# Side-chain changes in a minibinder against a phosphohydrolase

The target was a phosphohydrolase from unclassified Candidatus Peregrinibacteria.

Target sequence: MDVLIDALQQVVRLKELRRRGWVREQFDHPESVADHLSGSVLLGCILGSQLGVDVGRLVQILAVHDLAESDPEVGDIIPADNVLPEEKERREREAMRKLCKKFPKGDVIVGLWEEFEAGETPEAKAARQLERLDLALQTLEYEQKYQKDLSEFFDFVEKEMHDDLVRDIFFALKKRRPQM

Starting binder: MSYFYAENYSEEMVKKYIKALKRFMRRKQREAKKNGDKGEHSGYSMEDWYLLRYLEELLEEMQQ

Predicted complex (target, then binder):
Amino acid sequence: MDVLIDALQQVVRLKELRRRGWVREQFDHPESVADHLSGSVLLGCILGSQLGVDVGRLVQILAVHDLAESDPEVGDIIPADNVLPEEKERREREAMRKLCKKFPKGDVIVGLWEEFEAGETPEAKAARQLERLDLALQTLEYEQKYQKDLSEFFDFVEKEMHDDLVRDIFFALKKRRPQM
Amino acid sequence: MSYFYAENYSEEMVKKYIKALKRFMRRKQREAKKNGDKGEHSGYSMEDWYLLRYLEELLEEMQQ
């Protein structure tokens, strides 16, 4: 019981962990990792039935895809720590194994995370599409709120959109960008 | 914000980190292409890509 409670408390840290991609932009209140996960899961629920995938599987993958960030060895890394990217990747895999051992069916959770990382199944590919769309939605929100040109984030997402529906939504989103 | 660099970062350390990050990103992209994902940024995260752009800008500033 205590081991499980410690693990659940670790997961809750995602609610306070700022998404690093926004930190350089110096926003007052950048989204948390949990905010991004929640947005991605909602997109899975809303759009998943139109993507030709198992919606239940899709949503589970989305819910856990950044779970490794809950481990301080991963989530507390900043660029100033000079942690090489291969070492960060190793820490992520170890973090997932260590955390999920504490769950009743932790091997299922590790498998969902690994499926996202591999990007091989239709569900994992759909999950990647939707988490990128969540990034685009958040980018538009910040452009409108702060009147700041965030074209580089839109350009990044555009090059990764492959699904017809997701692309259609993305391009409709771009038409709502403020003129700067 | 001191988030992005230690005050004693050298040009050499930044160049080394850029090199390592690019190698990692190319490996991830090769892996994604093997799985049929042909996107320009496939295989690596937005965070990796954004970090690379930050480091490249920092290096330009250090070389001026």

Binding was never measured; every structure and outcome described here is a computed prediction.

## Y44R

Binder loop residue Y44 hydrogen-bonded through its backbone to target R132. Swapped into the starting design, Y44R was predicted to leave binding essentially unaltered, and it was not kept. Arginine made the same backbone bond, which probably explains the tolerance.

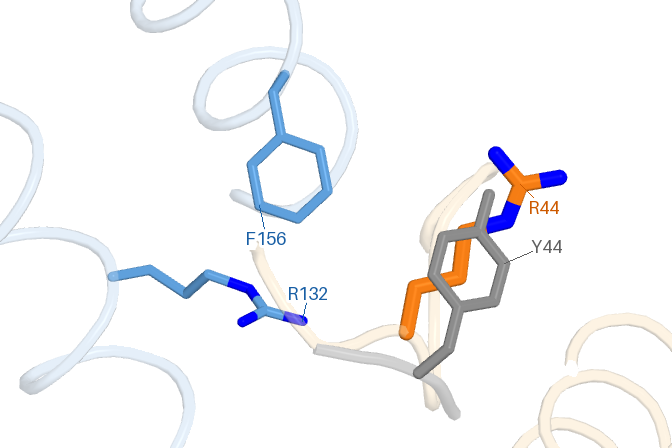
Y44R beside target R132 and F156, with the old side chain gray, the new one orange and target residues blue. These views use one predicted model apiece and draw its polar contacts as dashes; some don't hold up in repeat predictions, and the text doesn't count them.

## F24E

F24, in the binder's first helix, rested against target P85, E86 and E89. Compared with the working design, the F24E variant was predicted to bind more weakly. Its placement was too uncertain to assign contacts, but exchanging an aromatic ring for a negative charge beside glutamates plausibly cost packing and added repulsion.

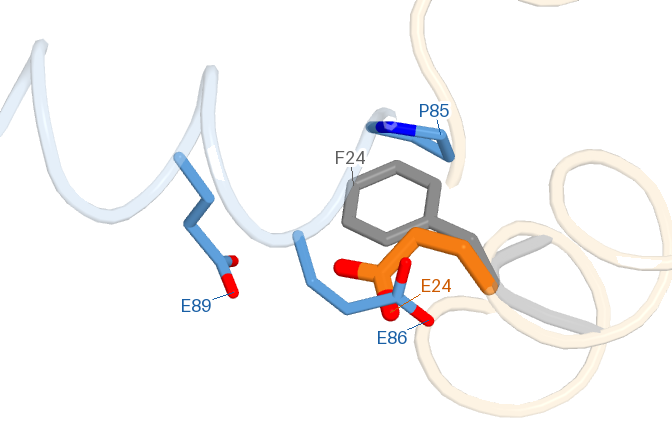
F24E overlaid on the earlier design's pose, with target P85, E86 and E89.

## A20S

A20, in the same helix, only grazed target L84, P85 and E86. Introducing A20S kept predicted affinity about level. Serine still brushed L84 and P85, apparently too lightly for its hydroxyl to matter.

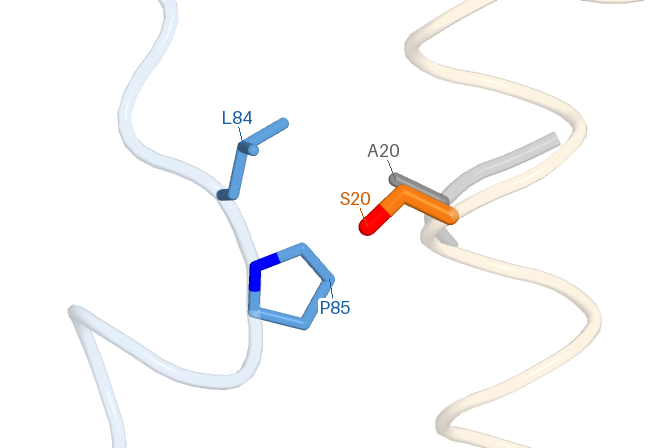
A20S with target L84 and P85.

## S2R

S2, near the binder's amino terminus, made glancing contact with target A80. S2R neither helped nor hurt computed binding. Arginine also reached target I78, but only marginally, and formed no salt bridge.

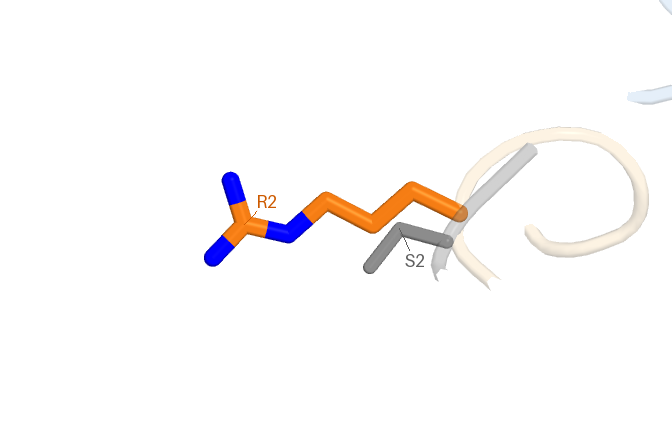
S2R, with no target residue near enough to be drawn.

## M1Q

The binder's terminal M1 had no lasting contact with the target. The M1Q variant was expected to be about as able to bind as the working design. Glutamine was equally unengaged, and the starting sequence remained the working design.

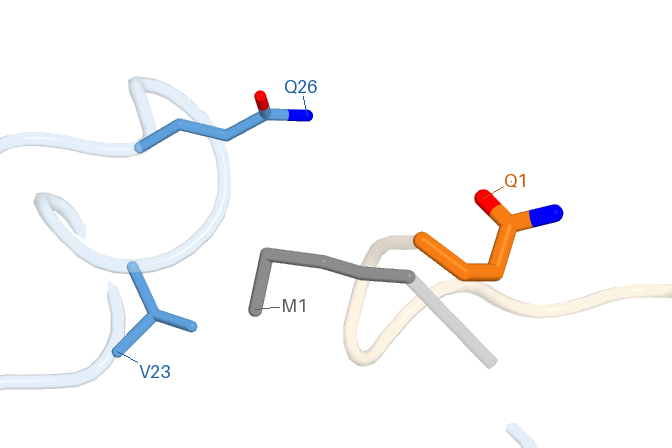
M1Q with target V23 and Q26.

## M46F and Y54F

In the binder's second helix, M46 lay against target G21, L135, F153 and F156, while Y54 skimmed target R24. Swapped in together, M46F and Y54F greatly boosted predicted binding, and this variant became the working design.

F46 retained methionine's partners, and F54 settled against R24. A rigid ring may fill the hydrophobic patch around position 46 better than a flexible methionine, but neither mutation was tried alone, so the gain belongs to the pair.

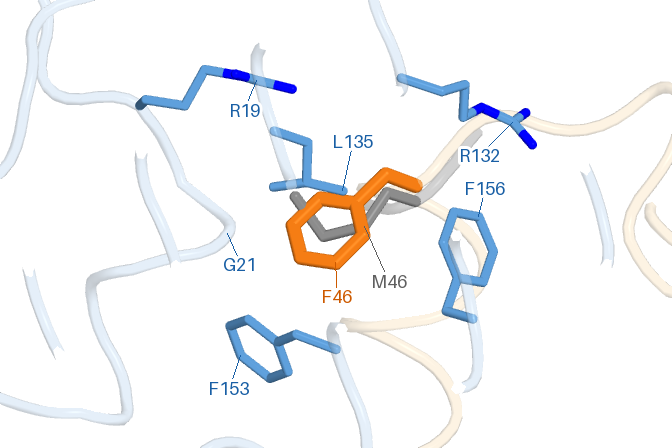
M46F among target R19, G21, R132, L135, F153 and F156.

## F4Y

Binder loop residue F4 touched target V23. The F4Y variant and the working design were predicted to bind about equally, so phenylalanine stayed. Tyrosine added contact with target R24, but its hydroxyl found no hydrogen-bond partner on the target.

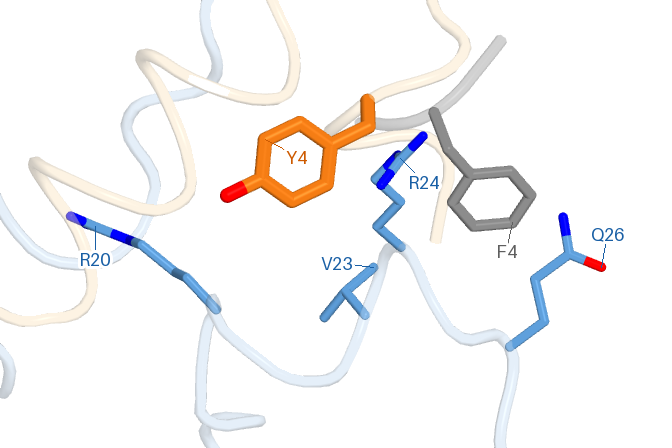
F4Y with target R20, V23, R24 and Q26.

## F54H

The binder's new F54 leaned on target R24. Introducing F54H lowered predicted affinity. Histidine still touched R24, although binder W49 lost contact with target F153, and binder A20 with target L84. A smaller, more polar ring may support the interface less well, though gains at binder Y9 left the explanation uncertain.

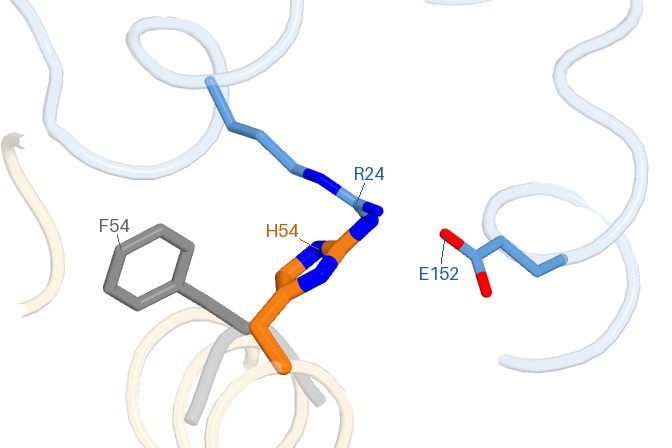
F54H with target R24 and E152.

## F24W and E40H

Binder F24 covered target P85, E86 and E89, while binder loop residue E40 formed a salt bridge with target K159 and a backbone hydrogen bond to target E160. Evaluated together, F24W and E40H hurt modelled binding.

Tryptophan preserved the packing and added a hydrogen bond to E89. Histidine kept the backbone bond but gave up the salt bridge. The missing charge pair, the bulkier ring or both could have been responsible.

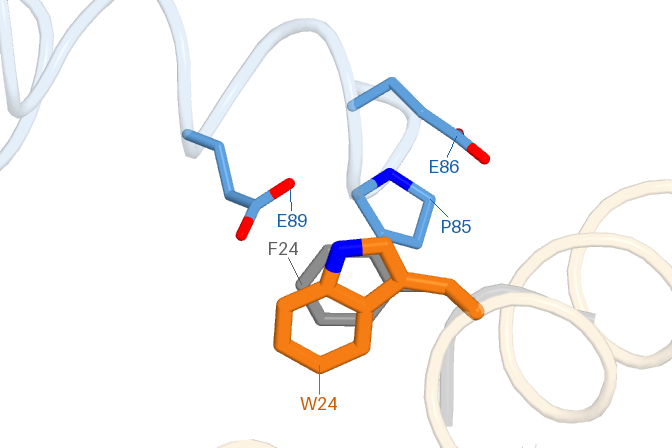
F24W with target P85, E86 and E89.

## Y17W

Y17, in the binder's first helix, lay along target N82, V83, L84 and P85 and hydrogen-bonded to the V83 backbone. The Y17W variant was expected to be less able to bind. Tryptophan touched the same residues without making that bond, suggesting that the tyrosine hydroxyl supplied something a larger ring could not replace.

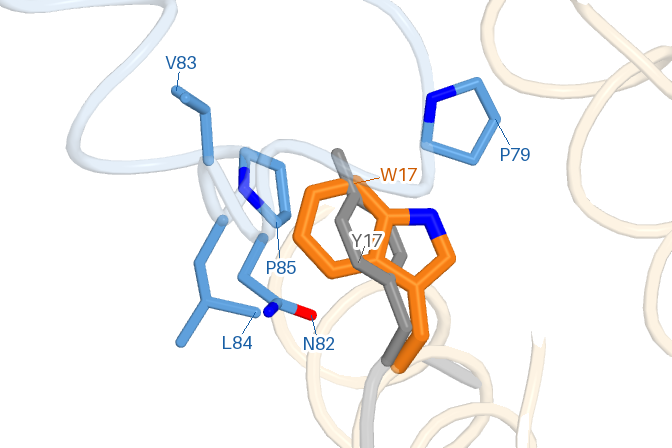
Y17W with target P79, N82, V83, L84 and P85.

## E40D and L51F

Binder E40 paired with target K159, and L51, in the binder's second helix, touched target P79. Placed together in the working design, E40D and L51F severely impaired predicted binding.

Aspartate kept the charge but lost the salt bridge, probably for lack of reach. F51 still met P79, yet binder Y9 lost contact with that proline and binder F46 with target G21, which could reflect crowding. The two mutations' effects could not be separated.

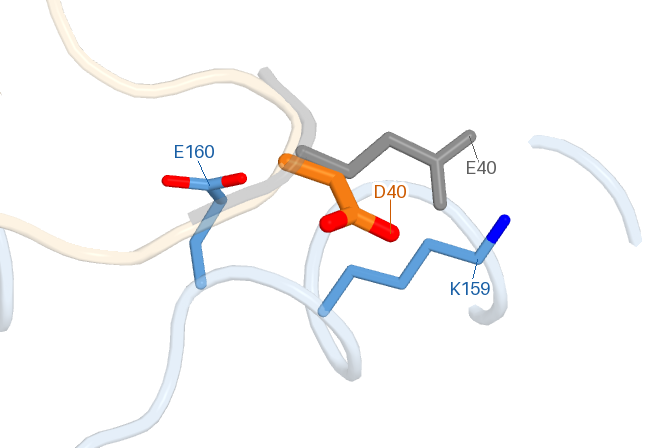
E40D with target K159 and E160.

## N35D

N35, in the binder's first helix, hydrogen-bonded to the backbone of target A118, touched target E120 and bonded through its own backbone to target K125. Against the working design, the N35D variant was the weaker binder in the prediction. Both hydrogen bonds disappeared. Aspartate lacks the amide donor and brought a negative charge beside E120, either of which could explain the loss.

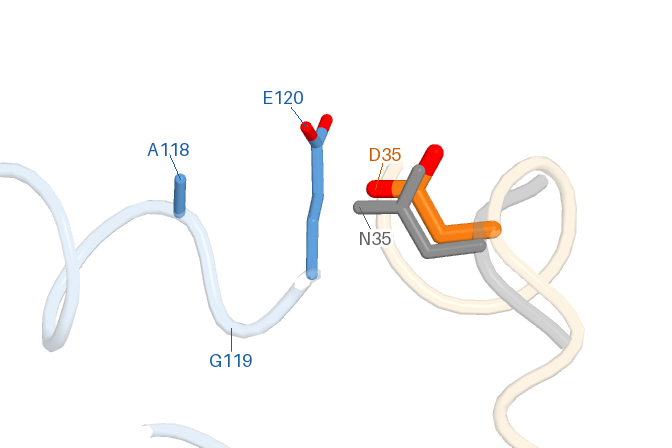
N35D with target A118, G119 and E120.

## G39D

Binder loop residue G39 lightly touched target K159, E160 and H162. Introducing G39D reduced computed affinity. Aspartate pressed against E160 and H162, while binder E40 and S42 each lost a hydrogen bond to E160. Charge repulsion, or the loss of glycine's flexibility, may have disturbed the loop.

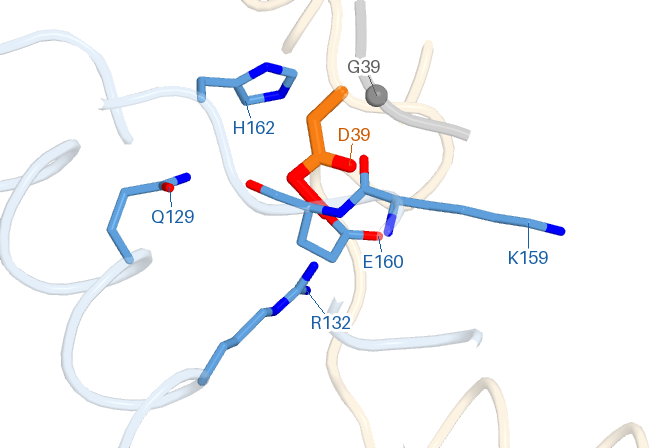
G39D with target Q129, R132, K159, E160 and H162.

## D37L

In the working design, which still carried only M46F and Y54F, loop residue D37 had no stable target partner. D37L helped predicted binding and was carried forward.

Leucine lay against target G119, K125 and R128. Nearby, binder K38 gained contact with target H162, and binder S42 gained a backbone hydrogen bond to R128 while losing a bond to target E160. Lysine and arginine have long aliphatic stems, which probably offered leucine a nonpolar surface despite their charged tips.

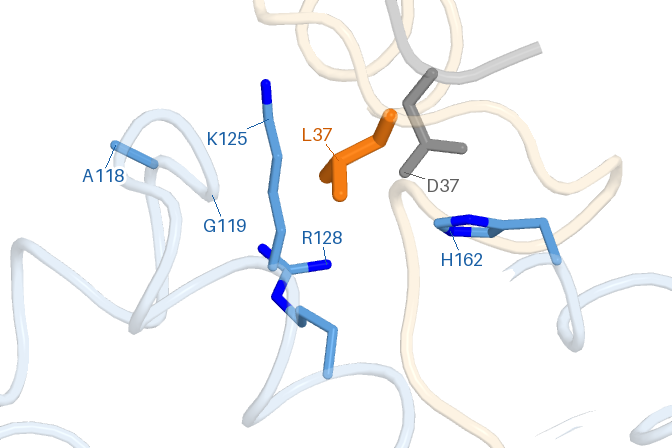
D37L with target A118, G119, K125, R128 and H162.

## Y50A

Y50, in the binder's second helix, contacted target G21, R24 and F153 and hydrogen-bonded to target E25. The Y50A variant was predicted to be better able to bind, and it became the working design.

Alanine retained only the G21 contact, but binder F46 now also reached target R19 and W22. Binder F54 left R24, and binder R53 came near that like charge while forming a salt bridge with E25. Removing the large ring may have let the helix seat more closely, outweighing the lost contacts.

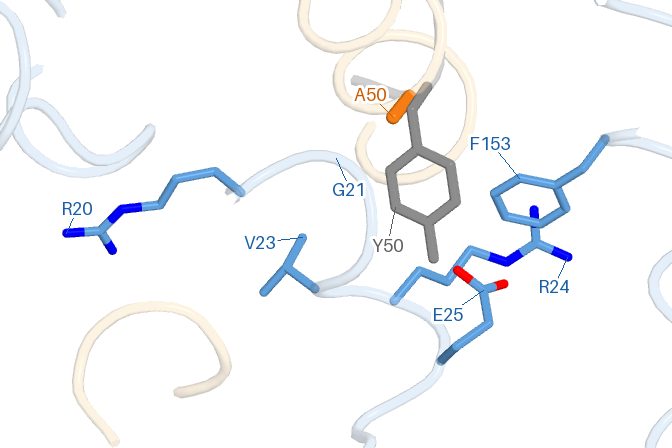
Y50A with target R20, G21, V23, R24, E25 and F153.

## The final design

The best design combined D37L, M46F, Y50A and Y54F. It was predicted to bind far better than the starting design, with a confidently modelled interface.

Final binder: MSYFYAENYSEEMVKKYIKALKRFMRRKQREAKKNGLKGEHSGYSFEDWALLRFLEELLEEMQQ

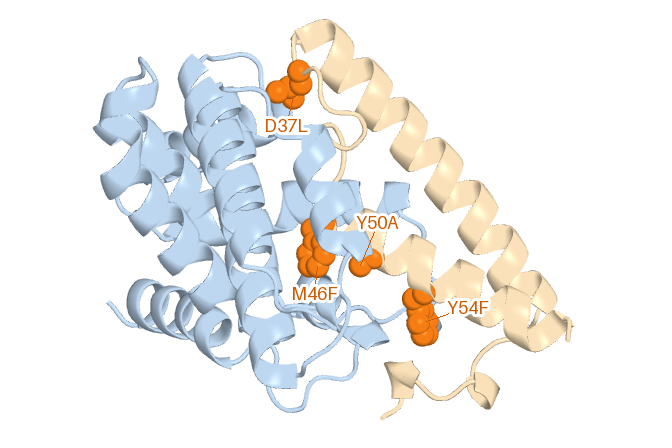
The final complex, with the target pale blue, the binder pale orange and side chains that differ from the start as orange spheres.

## What this target wants from a binder

In the binder's second helix, the predictions favored phenylalanines at 46 and 54, introduced as a pair, with F46 against target L135, F153 and F156. They also favored a small residue at 50, facing target G21. In the first helix, they favored tyrosine at 17 and asparagine at 35, both bonding to the target backbone, and phenylalanine at 24 over target P85. In the connecting loop, they favored leucine at 37 and probably glutamate at 40, long enough to reach target K159.

The substitutions tried at binder positions 1, 2, 4, 20 and 44 made little predicted difference. The predictions argued against acidic residues at 24, 35 and 39, all near target glutamates, and against tryptophan at 17, histidine at 54, and the pairs F24W with E40H and E40D with L51F.